Substitutions in a minibinder against a Dabb family protein

The target is a Dabb family protein from Chitinophagaceae.

Target sequence: MKKTAYIFSLFASIVFANNLSAQTGSPLHLLRHIVIITFKTDSSGDSIKALDDTYTALSKSSLVKDFELGVNVSARDTALVKHVYVTTFASKDDMKGYSKNPEYARLFKLSLPIADDVTVVDYWVNK

Starting binder sequence: EEELEDMSAEELEEYIKEAFEEIKEAIEQDGEDDDDDAFEYFEYVFWQIFKKLKPFIDRDPELQELLLEIFEEVYEELLEMEEQQQ

Co-folded model of the target and the binder:
């Protein structure tokens, strides 16, 4: 039995706990998917633009209710470039369909070489 | 974390591949459960692996490319699994 079996068991426990909000159902109308990327200080503007453009192209999907791209201007870390990508869906099924778009995988390909940190937050909007 | 610091690039490559394969196998075995979140689960694991490997990825462009290759392979397999569940 390989050491990776123990690591996977720990991962699975952590991941399942983090999915509890998805299992409690959707009493709200909208799902917000927020990705916050802090870019490496040596990342090129062209590389960051390519990622921004890919998020924007994906936002044109009929499954996306709203999209907002934010550039952090109030951070204490003014030497760091940080973007916020907010994508809004009407349901978890719509977010799943969005994730199946071939351009969705491109987000990770573009992000990995330029990301210093990534935070992902999902939450339901009650309005 | 100390274990990862002692590993060579080739050992890290095997570690990443095995971790993704075990996650894929667990998803396949739990197919009775609600698998509609498979891509969200995959995304979470991808970024967790990224955070653990960040110091090594920053020093090793080949490891960075390998992580991307493994990600694409697993992502495409997840897409195929979804198509066959019809």
């Amino acid at each position: 039995m390989k050491k990776t079996a123990y690591i996977f068991s720990l991962f699975a426990s952590i991941v399942f706990a983090n999915n509890l909000s998805a299992q409690t159902g959707s009493p709200l109308h909208l799902l917000r998917h927020i990705v916050i990327i802090t870019f490496k200080t040596d990342s090129s503007g062209d590389s960051i633009k390519a990622l921004d453009d890919t998020y924007t192209a994906l936002s044109k999907s009929s499954l996306v209710k709203d999209f907002e791209l934010g550039v952090n201007v109030s951070a204490r870390d003014t030497a760091l470039v940080k973007h916020v990508y907010v994508t809004t869906f009407a349901s978890k099924d719509d977010m799943k369909g969005y994730s199946k778009n071939p351009e969705y995988a491109r987000l990770f390909k573009l992000s990995l070489p330029i990301a210093d940190d990534v935070t992902v937050v999902d939450y339901w909007v009650n309005k | 974390e100390e274990e990862l610091e002692d590993m060579s690039a080739e050992e890290l490559e095997e570690y990443i591949k095995e971790a993704f394969e075990e996650i894929k196998e667990a998803i396949e075995q739990d197919g009775e459960d609600d698998d509609d979140d498979a891509f969200e689960y995959f995304e979470y694991v991808f970024w967790q692996i990224f955070k653990k490997l960040k110091p090594f990825i920053d020093r090793d462009p080949e490891l960075q490319e390998l992580l991307l290759e493994i990600f694409e392979e697993v992502y495409e397999e997840l897409l195929e699994m979804e198509e066959q569940q019809q």

All structures and binding changes described here are computational predictions, not observations.

The first trial makes E18->A, L68->V and F71->W in the starting binder, our initial parent sequence. E18, on helix 1, has no regular partner. On helix 3, L68 rests against target K109 and L112, and F71 against target A105 and F108. Computed against the parent sequence, the set is negative for binding. The variant cannot be placed reliably, so I can only suspect that shrinking one side chain while enlarging its neighbour spoils the fit.

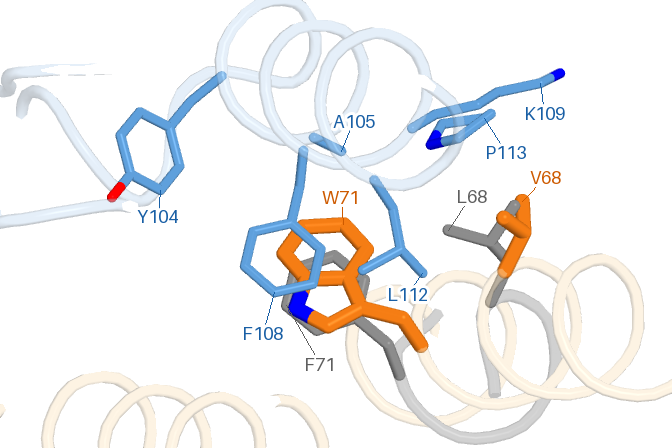
L68->V and F71->W near target F108, K109 and L112, with old side chains gray, new ones orange and target residues blue. Throughout, dashed lines are the polar contacts of just the one model drawn; a bond that most other predictions lack is treated as absent in the text.

Trial 2 combines F50->Y, Q64->I and L79->F. F50, on helix 2, lies against target L112 and A115, while on helix 3 Q64 meets target L112 and P113, and L79 meets target K100. Edited this way, the binder is predicted to bind far less strongly. No dependable complex emerges, though burying a hydroxyl against the nonpolar patch under position 50 is one plausible cost.

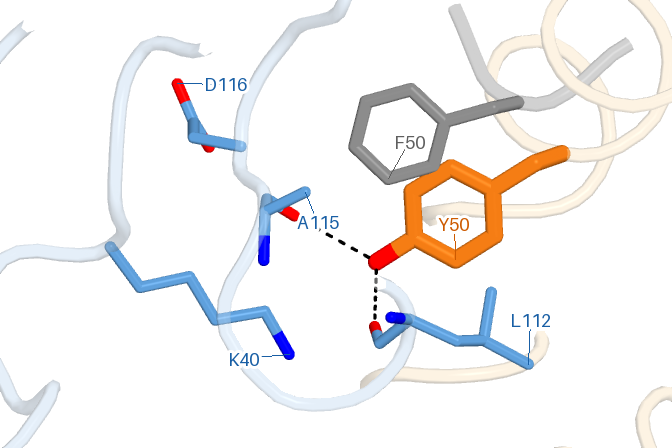
F50->Y beside target L112, A115 and D116.

Trial 3 makes D36->A, D37->E and I57->M, all on helix 2. D36 has no settled contact, D37 grazes target K92, and I57 grazes target L112. The modelled interaction keeps roughly the strength of the parent sequence, which is retained. A36 now leans on target K92 and K96, E37 forms a salt bridge with K92, and M57 sits clear. The added contacts bring no evident net benefit.

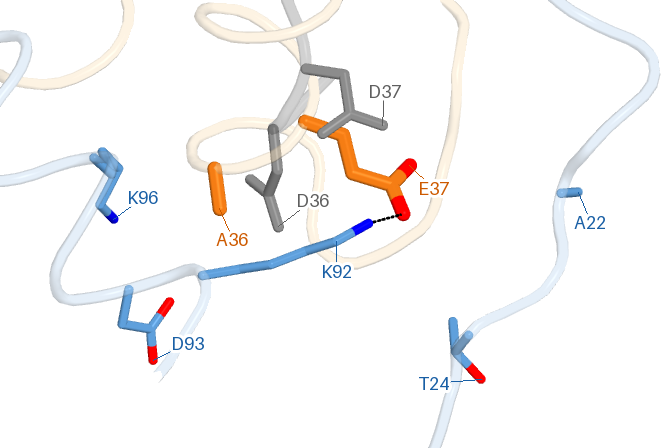
D36->A and D37->E near target K92, D93 and K96.

Trial 4 brings A26->L, F39->Y and Q64->T. A26, on helix 1, does not engage the target, F39 on helix 2 covers target S99 and K100, and Q64 touches target L112 and P113. Relative to the parent sequence, the computed effect on binding is negative. Y39 moves onto target K96 and S99, T64 keeps the same partners, and L26 finds none. Binder E40 even gains a salt bridge to target K92, so the contacts do not explain the loss.

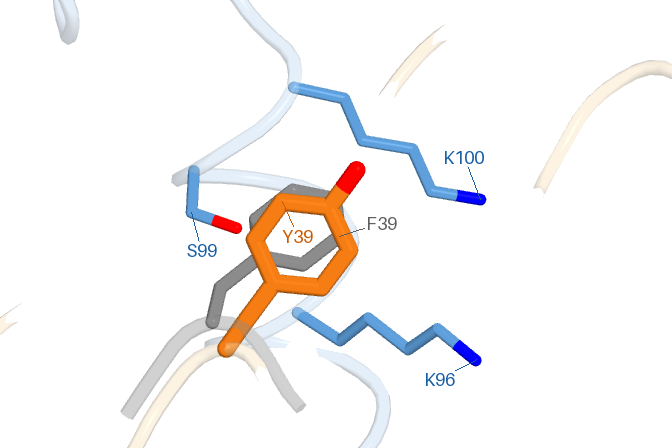
F39->Y among target K96, S99 and K100.

Trial 5 makes E22->R, L68->F and F71->Y. E22 is unengaged on helix 1, whereas L68 and F71 together cover target A105, F108, K109 and L112. With these substitutions the binder is expected to bind less strongly. Its placement is too uncertain to read contacts from. A rigid ring at 68 may fit less well than leucine, but the three changes cannot be separated.

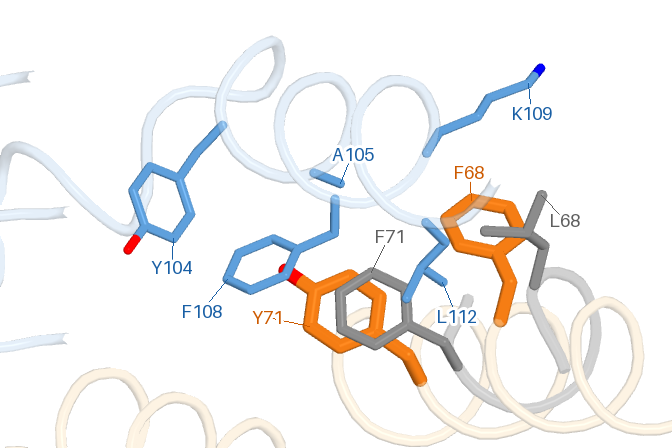
L68->F and F71->Y facing target A105, F108, K109 and L112.

Trial 6 tries F46->Y, I57->L and L68->V. F46 sits against target F108, I57 brushes target L112, and L68 spans target K109 and L112. The variant's predicted interaction loses strength against the parent sequence. Y46 and L57 keep the old contacts, but the binder shifts, V68 no longer reaches target L112, and binder W47 leaves target S111. Valine may be too short here, which would also fit the first trial.

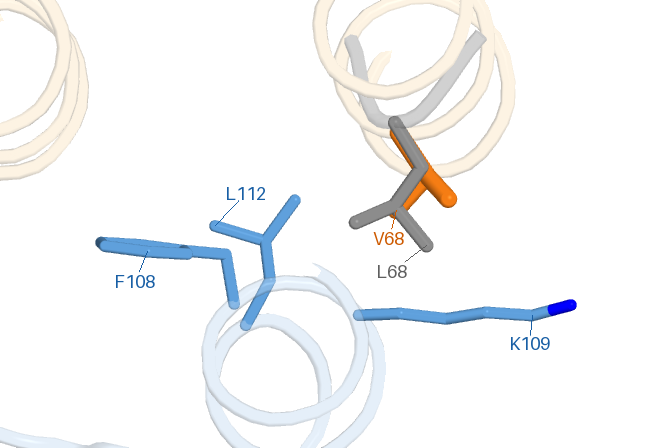
L68->V beside target F108, K109 and L112.

Trial 7 makes E18->T, F50->N and K51->L. E18 is free of the target, F50 covers target L112 and A115, and K51 on helix 2 hydrogen-bonds to the backbone of target V118. The computed result is strongly negative for binding, with no trustworthy placement. Removing both a large hydrophobic surface and a neighbouring hydrogen-bond donor probably weakens this end of the helix.

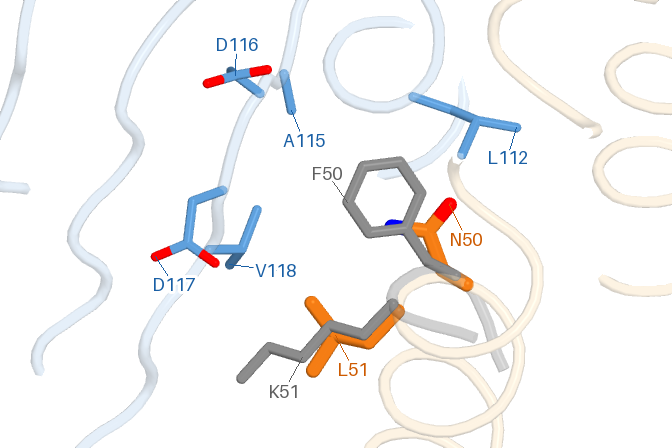
F50->N and K51->L near target L112, A115 and V118, with the variant superposed on the parent's pose.

Trial 8 introduces A26->F, Y44->L and Y75->E. A26 has no partner, and Y44 on helix 2 touches target N18. Y75, on helix 3, hydrogen-bonds to the backbone of target S99 and lies against target Y104 and A105. So edited, the binder is predicted to bind far less strongly. No clear binding mode remains. Glutamate cannot donate a hydrogen bond to a backbone carbonyl, which may be part of the reason.

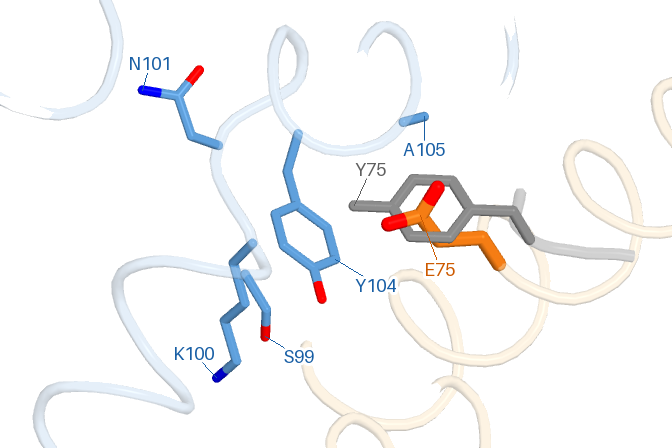
Y75->E near target S99, K100, N101 and Y104.

Trial 9 makes W47->F, F71->V and E82->W. W47, on helix 2, contacts target F108, S111 and V118, and F71 contacts target A105 and F108. E82, on helix 3, pairs with target K96 and K100. The modelled interaction is much weaker than that of the parent sequence, and its geometry is uncertain. Less bulk around target F108 and the loss of a complementary charge could both contribute.

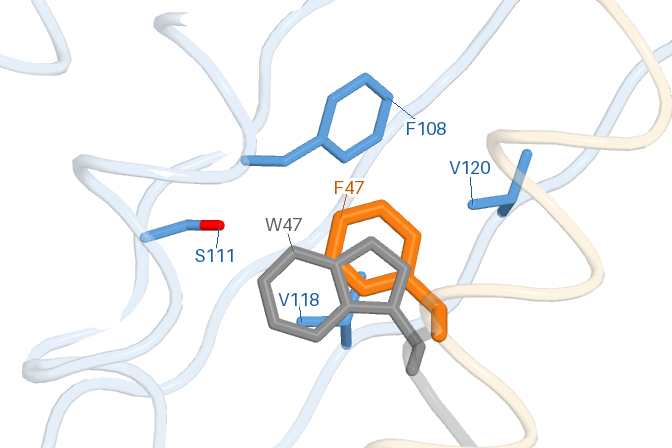
W47->F beside target F108, S111, V118 and V120.

Trial 10 combines Y44->H, W47->N and L68->W. Y44 meets target N18, W47 reaches across target F108, S111 and V118, and L68 lies on target K109 and L112. Computed against the parent sequence, this is negative for binding. H44 loses hold, N47 only skims the surface, and W68 settles on target A105, F108 and K109 as the binder shifts. Binder E72 also loses its salt bridge to target K109. Presumably the new tryptophan cannot replace the packing lost at 47.

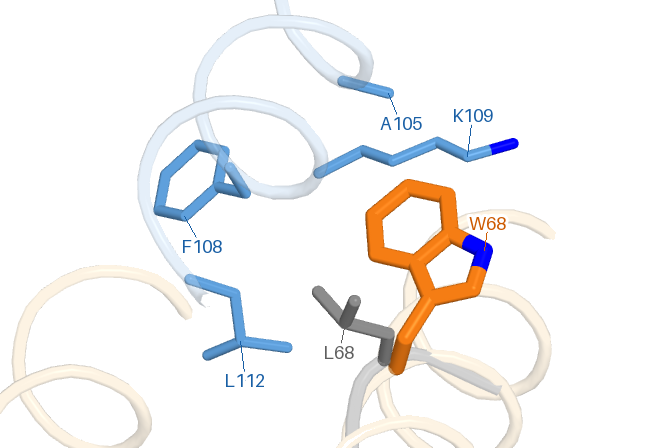
L68->W against target A105, F108, K109 and L112.

Trial 11 makes E22->W, D37->F and E40->N. E22 is unengaged, D37 just reaches target K92, and E40 on helix 2 sits near the like charge of target D122. With these changes the binder is expected to bind about as strongly, and the parent sequence stays. W22 picks up target F8 and F11, F37 grazes target N18, and N40 meets target M95. Neither the extra packing nor the removal of a possible repulsion shows up as a net gain.

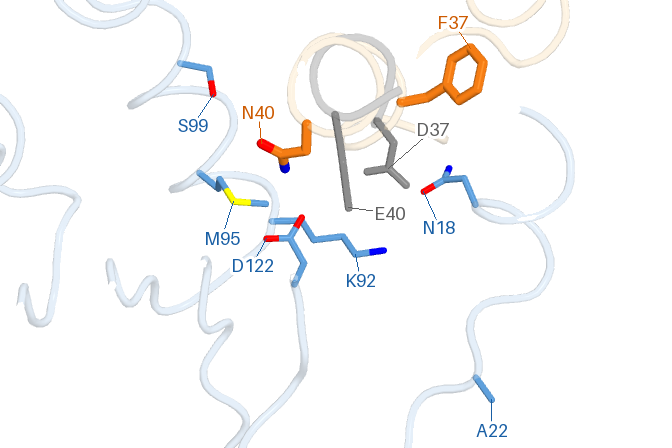
E40->N and D37->F near target N18, K92, M95 and D122.

Trial 12 makes E2->I, E18->A and Y41->K. Neither E2, in the N-terminal loop, nor E18 holds a contact, and Y41 on helix 2 only brushes target V15 and N19. The predicted interaction gains strength, and this variant becomes the parent sequence. None of the new side chains engages the target. Elsewhere, binder E40 gains a salt bridge to target K92, and binder E43 loses its hydrogen bond to target Y104. The benefit looks indirect, and the contacts do not settle its source.

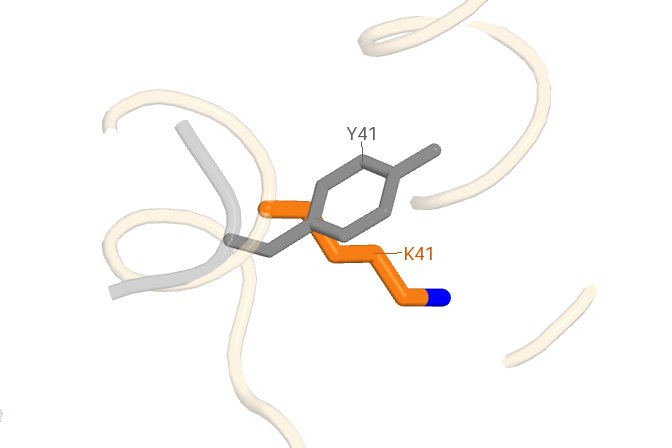
Y41->K, with the earlier binder superposed on the variant's pose and no target residue near enough to draw.

Trial 13 brings E43->D, Y75->G and L79->E. E43, on helix 2, rests on target F108, and L79 on target K100. Y75 here bonds to the backbone of target S99 and N101 while covering target Y104 and A105. The computed effect is strongly negative for binding. D43 hydrogen-bonds to target Y104 and E79 meets target P102, but G75 makes almost no contact. The binder shifts, and its K54 loses a salt bridge to target D116. I suspect the missing side chain at 75, since glycine, like glutamate, offers no side-chain donor.

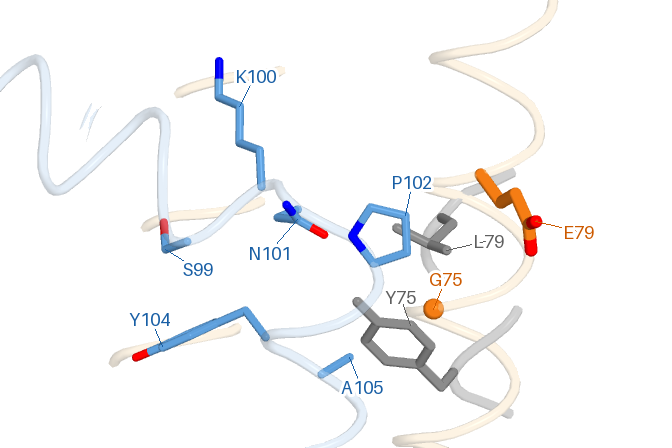
Y75->G and L79->E near target S99, K100, P102 and Y104.

Trial 14 makes F42->N, E43->D and Y75->R. F42, on helix 2, has no target partner, E43 touches target F108, and Y75 holds the backbone of target S99 and N101. Edited this way, the binder is predicted to bind more strongly, and all three substitutions pass into the parent sequence. N42 stays unengaged, while D43 hydrogen-bonds to target Y104 and nestles against it and F108. R75 bonds to the backbone of target S99, K100 and N101 and lies on A105. Arginine's long reach and donor groups likely suit the exposed carbonyls where this target helix ends, although its share of the gain is not isolated.

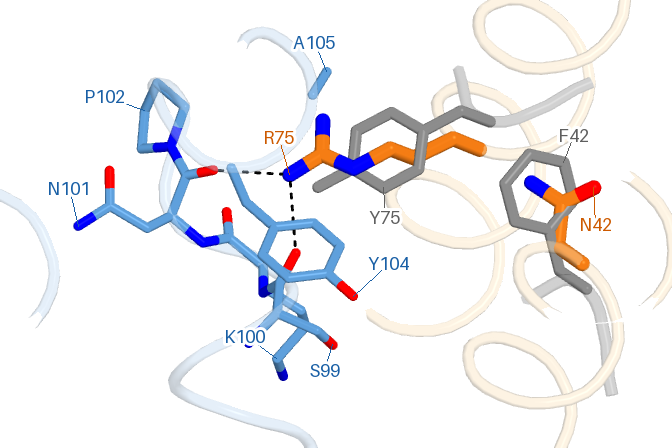
Y75->R and F42->N with target S99, K100, N101 and Y104, the earlier binder superposed on the variant's pose.

Trial 15 tries D37->L, F50->N and K54->W. D37 skims target K92, and F50 covers target L112 and A115. K54, on helix 2, forms a salt bridge with target D116, close to the like charge of target K40. The modelled interaction loses a great deal of strength. In the shifted complex, L37 still skims target K92, N50 keeps target L112 but loses A115, and W54 hardly reaches target K40 or D116. Lost hydrophobic cover and a lost ion pair are both likely costs.

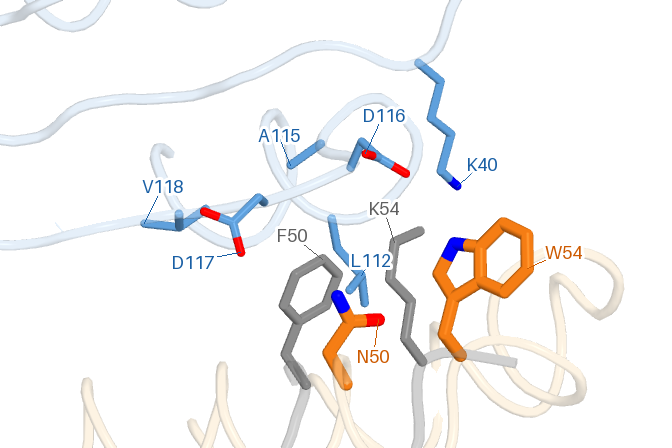
F50->N and K54->W near target K40, L112, A115 and D116.

Trial 16 makes I2->L, K51->A and D58->I. I2 is free, K51 bonds to the backbone of target V118, and D58 on helix 2 pairs with target K40. Computed against the parent sequence, the set is flat for binding and is not kept. A51 loses its contact, L2 finds target Y6, and I58 lies against target K40 and D116, with a backbone hydrogen bond to K40. The binder shifts, and its K54 gains a salt bridge to target D117. The new contacts may offset the lost ones.

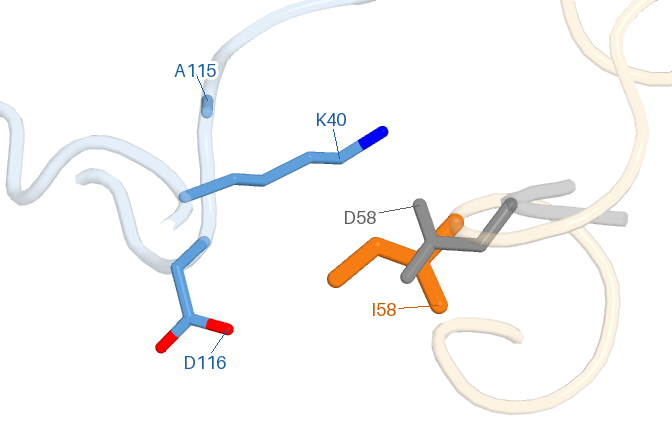
D58->I beside target K40, A115 and D116.

Trial 17 combines E3->D, D6->S and E82->S. The first two are loop positions without steady partners, while E82 bridges to target K96 and K100. With these substitutions the binder is expected to bind about as strongly, so the parent sequence stands. D3 and S6 remain unengaged, and S82 hydrogen-bonds to target K100. After a shift in pose, binder D36 pairs with target K96, perhaps making up for the missing glutamate.

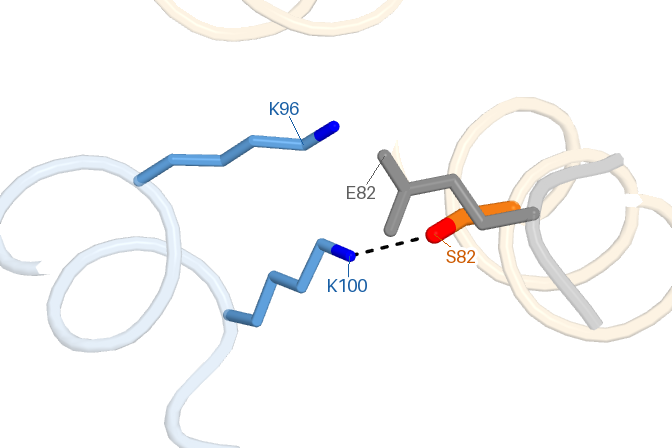
E82->S near target K96 and K100.

Trial 18 makes D33->E, I57->L and F71->Y. D33 is an unengaged loop residue, I57 grazes target L112, and F71 rests on target A105 and F108. The predicted interaction gains strength, and the variant becomes the parent sequence. E33 remains free, L57 still grazes target L112, Y71 keeps only target F108, and binder D36 gains a salt bridge to target K96. That bridge also appears in trials 15 and 17 without a gain, so the contacts give no clear explanation. Evidently F71->Y and I57->L are tolerated in this setting, which casts more suspicion on position 68 in trials 5 and 6.

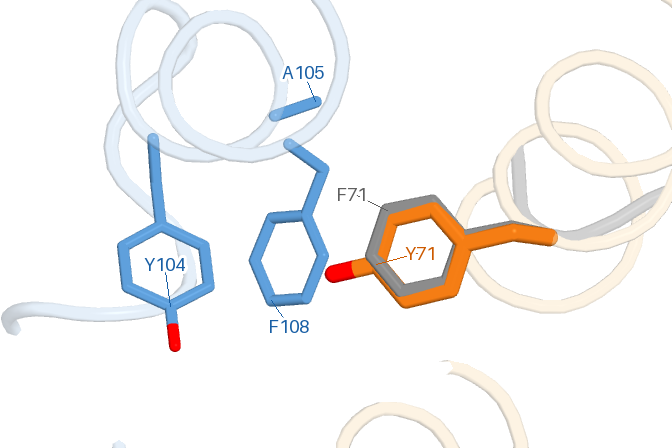
F71->Y beside target Y104, A105 and F108.

Trial 19 makes E22->Q, G31->N and F39->L. E22 and the loop residue G31 have no regular contacts, and F39 now lies against target K96 and K100. The computed effect is flat for binding, and the parent sequence is unchanged. Q22 and N31 stay clear, while L39 touches the same lysines, suggesting that their aliphatic stems do not need an aromatic partner.

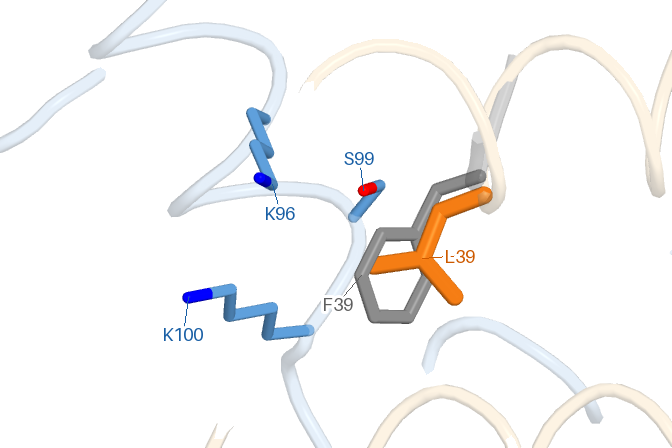
F39->L near target K96, S99 and K100, with the parent binder superposed on the variant's pose.

The best design overall is the one from trial 18, predicted to bind far better than the start. It carries E2->I, E18->A, D33->E, Y41->K, F42->N, E43->D, I57->L, F71->Y and Y75->R.

Final binder sequence: EIELEDMSAEELEEYIKAAFEEIKEAIEQDGEEDDDDAFEKNDYVFWQIFKKLKPFLDRDPELQELLLEIYEEVREELLEMEEQQQ

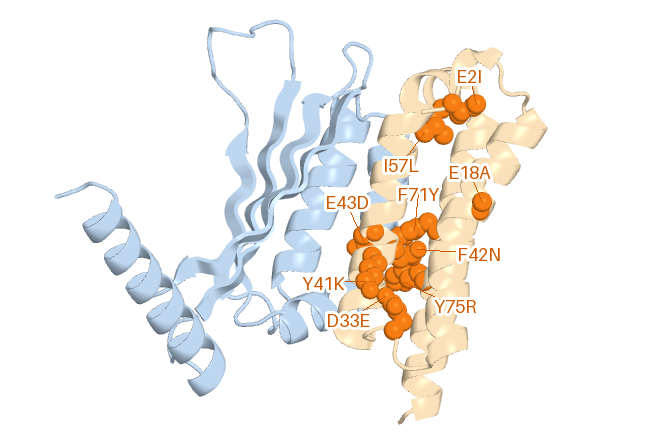
The final complex, with the target pale blue, the binder pale orange and side chains that differ from the start as orange spheres.

The predictions favor a binder whose helices 2 and 3 lay a hydrophobic surface over target F108, L112, A115 and V118. Binder F46, W47, F50, L67, L68 and Y71 supply it. Because the substitutions come in groups, each preference is an inference, but the pattern supports tryptophan at 47, phenylalanine at 50, leucine at 68, and phenylalanine or tyrosine at 71. Every set that shrinks 47, makes 50 more polar, or puts a smaller or larger residue at 68 is predicted to bind less well, so those changes are best avoided.

Around that core, the predictions favor a long hydrogen-bond donor at binder position 75, arginine in the best design, for the backbone of target S99 to N101, and they disfavor the sets with glutamate or glycine there. A short acid at 43 suits target Y104, lysine at 54 pairs with target D116, and a nonpolar side chain at 39 covers target K96 and K100. Binder acids at 36, 40, 58 and 82 complement the target's rim of lysines, though each can be replaced in some combination with little predicted change. Extra contacts at the periphery bring no dependable gain, so the modelled priority is to preserve the hydrophobic core and the backbone hydrogen bonds from position 75.